Q: How does the starting nanobody sit on its target, a Propionibacteriaceae glutaredoxin?

Target: MDMTHHPPTTAETNVSGLPGVTLLVTTGCQYCEDARSELSARSSRAELDLDIVSVGSAYGKALQAAHRPAMFPLVLIDGKRFSVGRLPRRKLDRALSKRAVR

Starting design: DVQLVESGGGLVQPGGSLRLSCAASGFTLSRATMLWFRQAPGKEREFIGAIRHGSGYTYYAVSEKGRFTISRDNSKNTLYLQMNSLRPEDTAVYYCAAWVWDDDTDYLRATYYWGQGTLVTVSS

Computed backbone of the complex, before any changes:
Amino acid sequence: MDMTHHPPTTAETNVSGLPGVTLLVTTGCQYCEDARSELSARSSRAELDLDIVSVGSAYGKALQAAHRPAMFPLVLIDGKRFSVGRLPRRKLDRALSKRAVR
Amino acid sequence: DVQLVESGGGLVQPGGSLRLSCAASGFTLSRATMLWFRQAPGKEREFIGAIRHGSGYTYYAVSEKGRFTISRDNSKNTLYLQMNSLRPEDTAVYYCAAWVWDDDTDYLRATYYWGQGTLVTVSS
């Protein structure tokens, strides 16, 4: 199952079995609030493991510097860039379906 | 009470290695995104890397790629930073930090728990 360490590594499959979603947000951002609402609902249904990070935080500044998103929000799935701006719900559904049994 | 205690700092020669520890209490380390930062004299605090809650994937600042490794030992509730090929420019106070996420957290007000730091001096 695992044990292969490849430092430095940026992403791996979530060991909990759920996709690890990181939502990077800023203030005054309608798309950020829409994405937060949608992703929180999915997290409540155990479809993903959500981490919401403000761009104003030390961690958020580091994510912004590393990914340099052209717009907000930035969404990462298992550490990999998934989307920026309006959350693409159909694309997200497909990504989550590949991991779900149904 | 949440507490983070760094240890393992000290004087090391250029080219040497050092492993820093951050012992956590008051929360389960694997339920937090754990981070390492450093602050050199006269400079701003600088992000080194992080290990995400849940999945445990790691993320590093581009400038530190390949020299530093973050790991955790959940059985000891301890975070580690392995530093190799140390240079005088790595001289700094090293801090660990914890970000604990849940749906009730005000994500716009980033709240971190910080350790008090451990000094690393790289010098002949």

A: Its CDR2 and CDR3 loops meet the target strand bearing Asp49 and Asp51, while CDR1 and framework residues cover the target helix around Ala58 and Tyr59. All structures and effects here are predictions, with no measurements behind them. Numbering is sequential along each chain, and substitutions go into the template, the best binder so far.

Q: Binder His53 rests against target Asp51. Does H53R weaken or strengthen the grip?

A: It greatly strengthens the predicted grip and enters the template. Arg53 keeps that contact and adds a salt bridge to target Asp49, so its long, positive side chain probably suits this acidic patch.

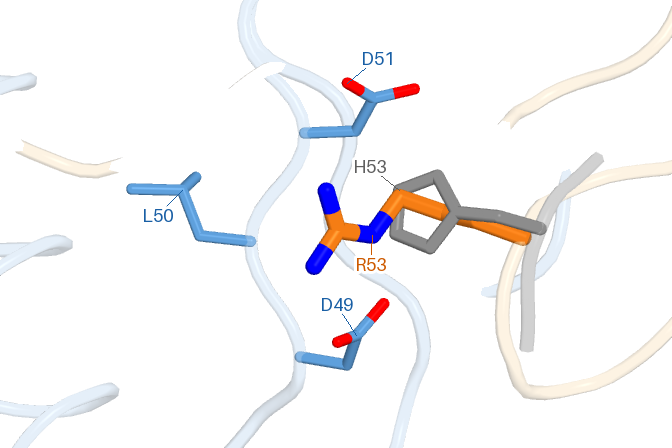
H53R beside target Asp49 and Asp51, with the old side chain gray, the new orange and target residues blue. Throughout, dashed lines are the polar contacts of just the one model drawn; the text goes by what most predictions agree on, which may be fewer bonds.

Q: Binder Leu108 touches target Thr27. Does binding rise after L108N?

A: No, predicted binding stays flat, and the template stands. Asn108 only grazes target Thr27 and Ser54, suggesting the leucine contact contributes little.

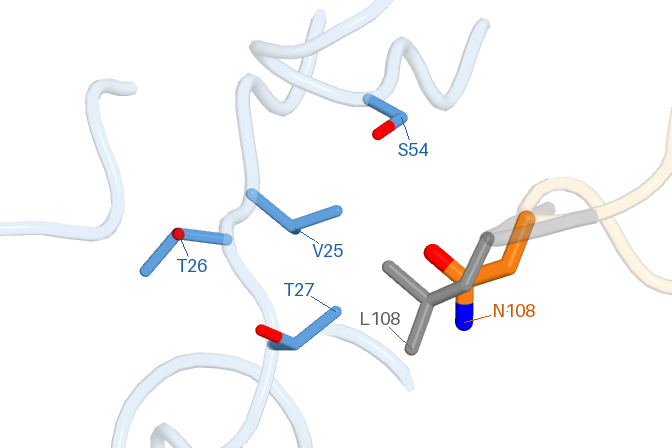
L108N near target Thr27 and Ser54.

Q: Binder Trp99 hydrogen-bonds to target Asp51 and the Ile52 backbone. Is W99K an upgrade or a downgrade?

A: A predicted downgrade. Lys99 keeps the backbone bond and forms a salt bridge with Asp51, but the binder shifts and its Trp101 leaves target Leu50 and Ile52. The charge pair apparently cannot repay the lost packing.

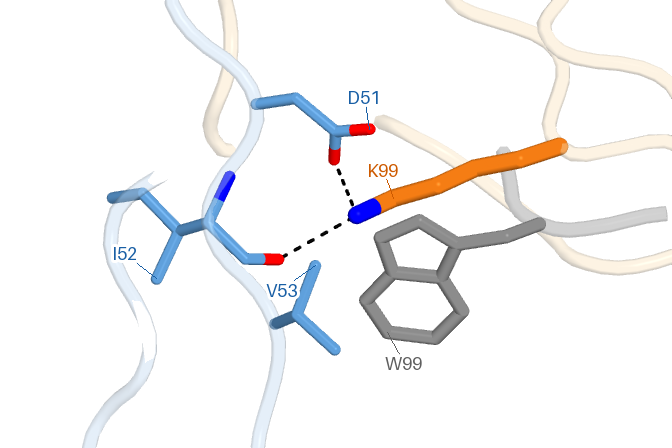
W99K beside target Asp51, Ile52 and Val53.

Q: Does W99D, replacing the same strand-bound tryptophan, loosen or tighten the hold?

A: It loosens the modelled hold, so Trp99 stays. In a shifted pose, Asp99 bonds to the backbone of target Ala58 and Tyr59 instead. Losing the bonds to the strand probably hurts.

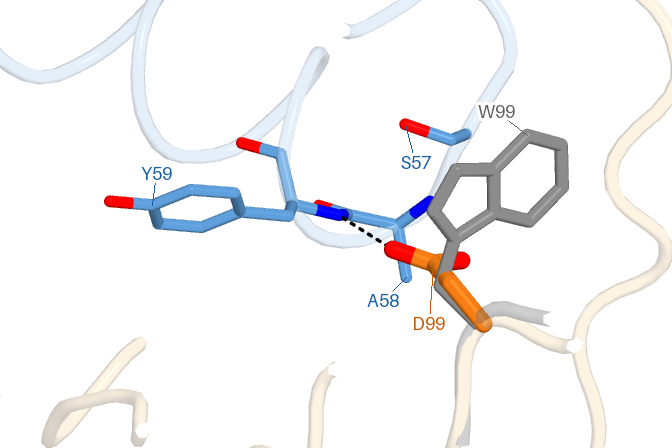
W99D near target Ser57, Ala58 and Tyr59, with the old binder laid onto the new pose.

Q: Binder Trp101 lies against target Leu50 and Ile52, while binder Thr105 has no steady partner. Does binding rise with W101P and T105S?

A: No, it is predicted to fall. Neither new residue makes lasting target contact. Lost aromatic packing or proline's backbone constraint could be responsible, though this round does not separate the substitutions.

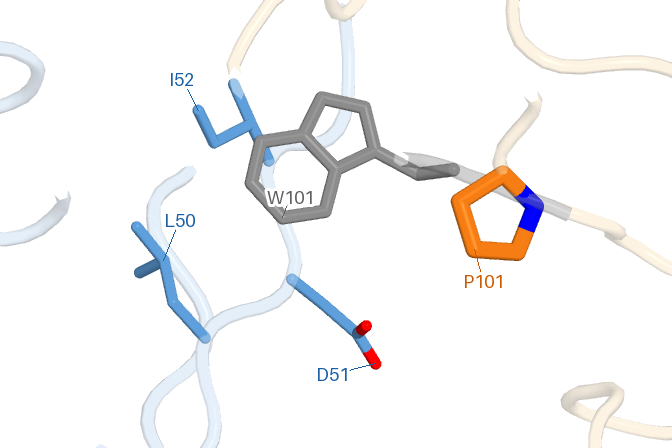
W101P beside target Leu50, Asp51 and Ile52.

Q: The binder's own Tyr59 touches target His5 and Gly79. Is Y59F a step up or down?

A: A step up in predicted binding, and it joins the template. Phe59 contacts target His5, Tyr59, Ala62, Leu63 and Ala66. Without its hydroxyl, the ring likely settles more easily on this largely nonpolar helix face.

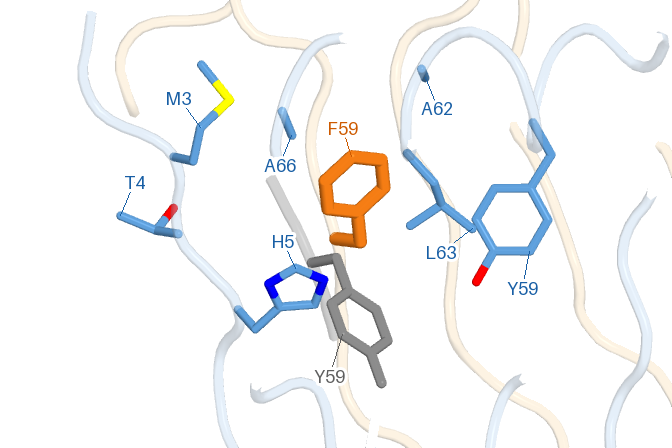
Y59F among target His5, Tyr59, Ala62, Leu63 and Ala66.

Q: Binder Tyr57 meets target His6, Pro7, Pro8 and Asp78, and binder Phe59 covers that helix. Do Y57R and F59K weaken or strengthen the grip?

A: They sharply weaken the expected grip. No reliable pose emerges, so the new contacts are unknown. Trading two packing rings for flexible, charged chains may be the cause.

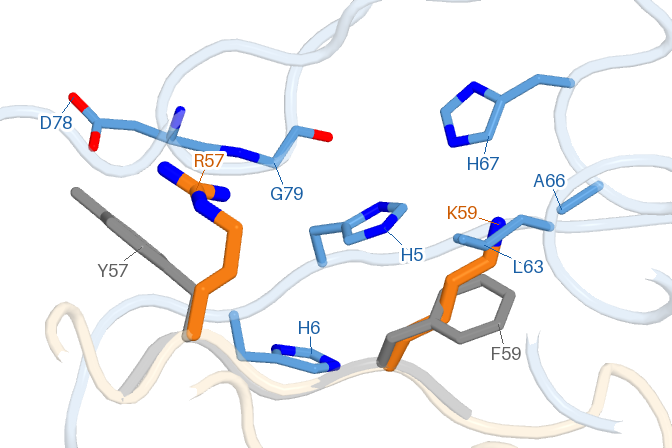
Y57R and F59K laid onto the earlier design's pose, near target His5, Leu63 and Asp78.

Q: Binder Trp99 bonds to target Asp51 and Ile52, and binder Tyr112 to the target's Tyr59 backbone. Does binding rise after W99H with Y112E?

A: Yes, computed binding rises, and both are carried forward. His99 keeps the strand bonds and adds packing against target Val53 and Tyr59. Glu112 touches target Ser57 and bonds to the Ala58 and Tyr59 backbone. A compact ring may fit better, and a carboxylate suits the start of a helix, but neither can be credited alone.

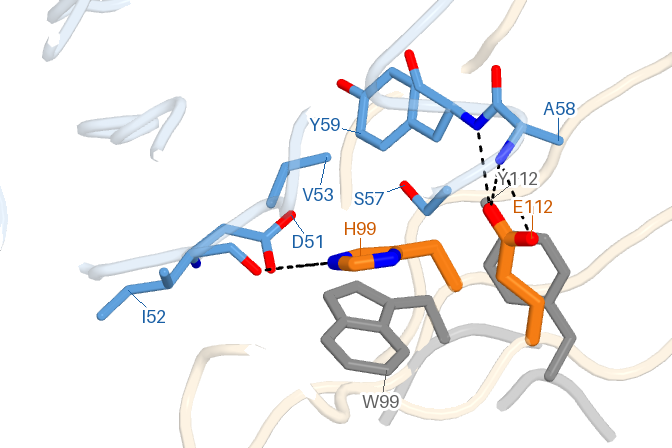
W99H and Y112E with target Asp51 to Val53 and Ser57 to Tyr59.

Q: Binder Leu108 still touches target Thr27. Is L108Q an upgrade or a downgrade?

A: Neither; the prediction is a sideways move. Gln108 has no steady target contact, again suggesting a dispensable interaction.

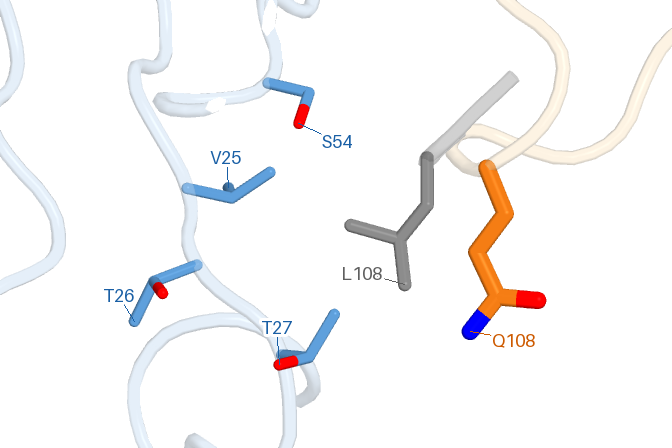
L108Q near target Thr27 and Ser54.

Q: Binder Ser55 just brushes target Pro8. Does S55F loosen or tighten the hold?

A: The modelled hold is essentially unchanged. Phe55 lies along target Pro8, Glu12, Thr13 and Asn14, but this stretch may be too flexible to reward packing.

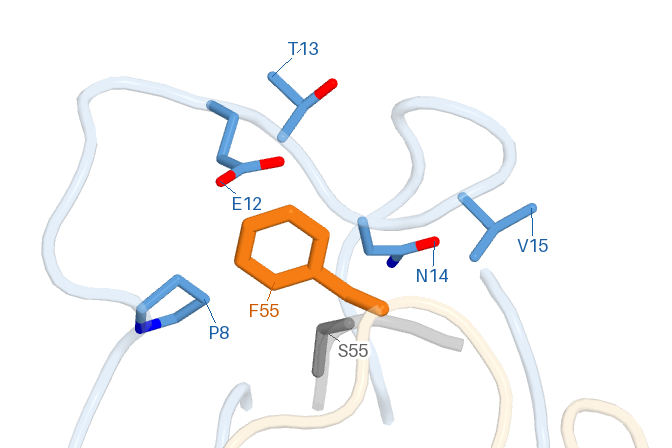
S55F beside target Pro8, Glu12, Thr13 and Asn14.

Q: Does binding rise when S55R replaces that lightly engaged serine?

A: No, predicted binding stays level, and Ser55 remains. Arg55 forms a salt bridge with target Asp78 and bonds to the Gly17 and Leu18 backbone. Contacts lost elsewhere may offset these gains.

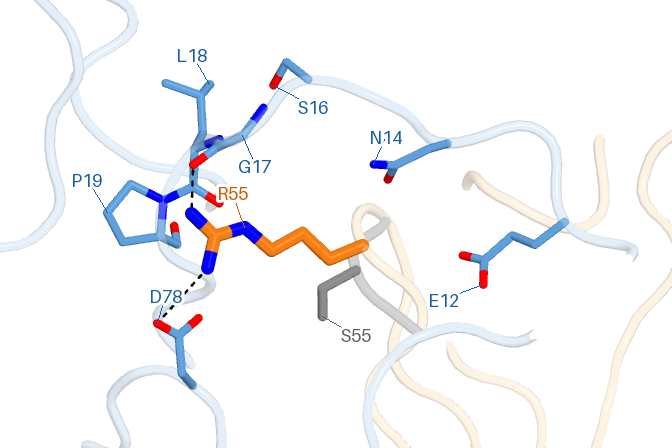
S55R near target Gly17, Leu18 and Asp78.

Q: Binder Trp101 covers target Leu50, Asp51 and Ile52, and binder Leu108 meets target Thr27. Is W101F with L108S a step up or down?

A: A step sideways in the predictions, leaving the template alone. Phe101 covers the same residues, while Ser108 finds no steady partner. A smaller aromatic ring seems sufficient here.

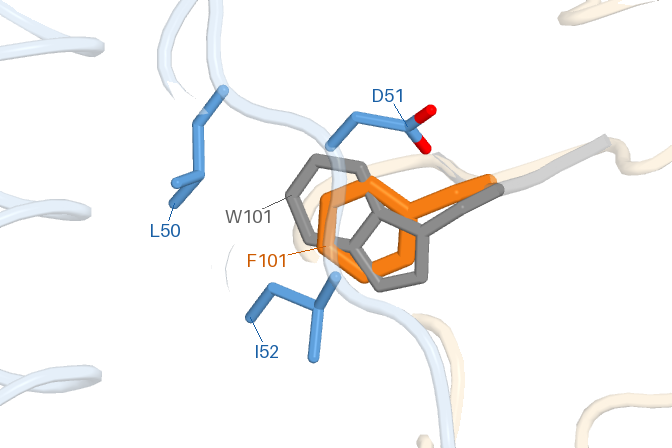
W101F beside target Leu50, Asp51 and Ile52.

Q: Binder Arg53 engages target Asp49 and Asp51, while binder Thr58 grazes target His5. Do R53H and T58Q weaken or strengthen the grip?

A: They weaken the predicted grip. His53 touches Asp51 but lacks the Asp49 salt bridge, and Gln58 makes no lasting contact. Given the first round, losing arginine is the likelier cause.

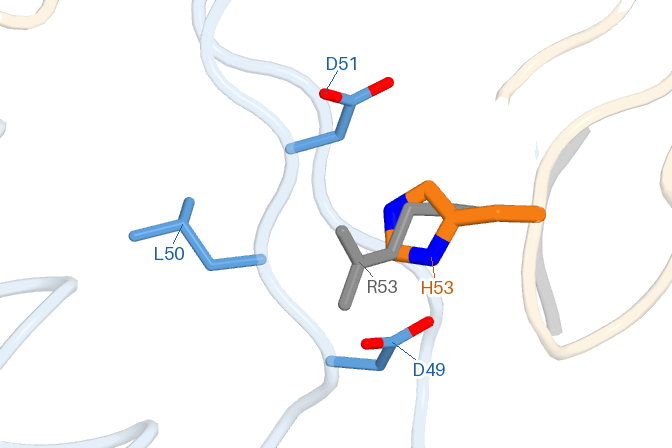
R53H beside target Asp49 and Asp51.

Q: Binder Tyr107 nestles among target Val25, Glu33, Arg36 and Ile52, hydrogen-bonding to Glu33. Does binding rise after Y107F?

A: No, computed binding stays flat. Phe107 keeps the packing without the hydrogen bond, so the hydroxyl appears unnecessary.

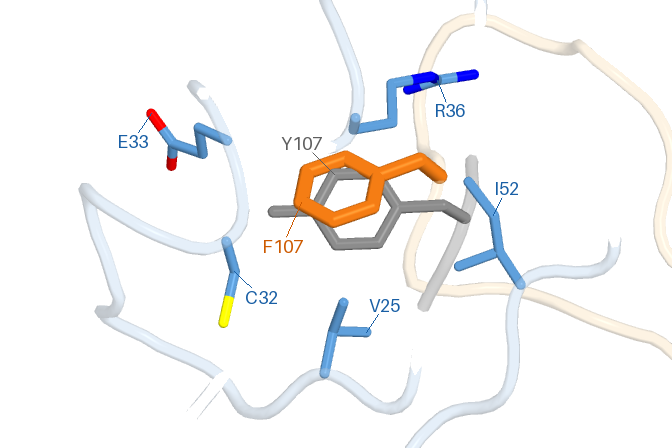
Y107F among target Val25, Glu33, Arg36 and Ile52.

Q: Binder Leu35 touches target Tyr59, and binder Arg53 pairs with target Asp49. Is L35W with R53K an upgrade or a downgrade?

A: A large predicted downgrade. Lys53 keeps the salt bridge and Trp35 contacts target Ala58 and Tyr59, but the binder moves and its His99 loses the bond to target Asp51. Tryptophan's bulk may displace the binder, though lysine could also be a poor stand-in for arginine.

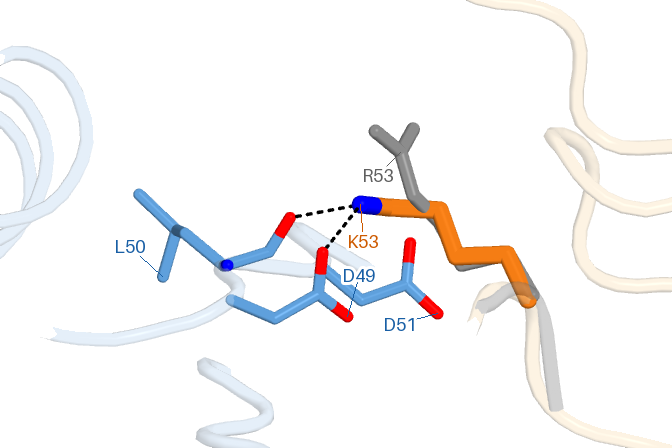
R53K beside target Asp49, Leu50 and Asp51.

Q: Binder Tyr107 still sits among target Val25, Glu33, Arg36 and Ile52, with binder Leu108 on target Thr27. Do Y107W and L108Q loosen or tighten the hold?

A: Neither; the expected hold is about the same, so the template stands. Trp107 touches only Arg36, and Gln108 has no steady partner. The contacts do not explain why this costs so little.

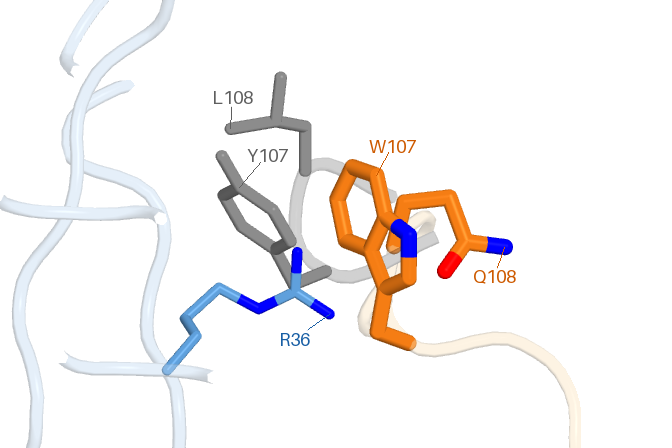
Y107W and L108Q with target Arg36, the old binder laid onto the new pose.

Q: Which design is best overall?

A: The one carrying H53R, Y59F, W99H and Y112E. Its interface is confidently modelled, and its predicted binding is far better than the start's.

Final design: DVQLVESGGGLVQPGGSLRLSCAASGFTLSRATMLWFRQAPGKEREFIGAIRRGSGYTFYAVSEKGRFTISRDNSKNTLYLQMNSLRPEDTAVYYCAAHVWDDDTDYLRATEYWGQGTLVTVSS

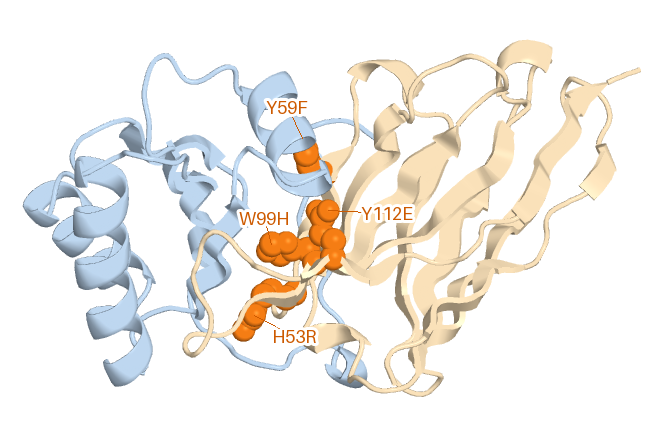
The final complex, with the target pale blue, the binder pale orange and side chains that differ from the start as orange spheres.

Q: What does this target want from a binder?

A: The predictions favor binder Arg52 and Arg53 against the acidic target strand around Asp49, a hydrogen-bonding ring at binder position 99 facing target Asp51 and Ile52, and an aromatic ring at binder position 101. On the target helix, they favor nonpolar binder Phe59, plus Glu112 bonding to the backbone, tested only alongside His99. Binder position 107 tolerates different aromatics, while the substitutions at 55 and 108 bring no predicted gain.

In the binder, they disfavor histidine at 53 and lysine or aspartate at 99. On the less certain evidence of paired substitutions, they also argue against proline at 101, positive charges at both 57 and 59, and tryptophan at 35 combined with lysine at 53.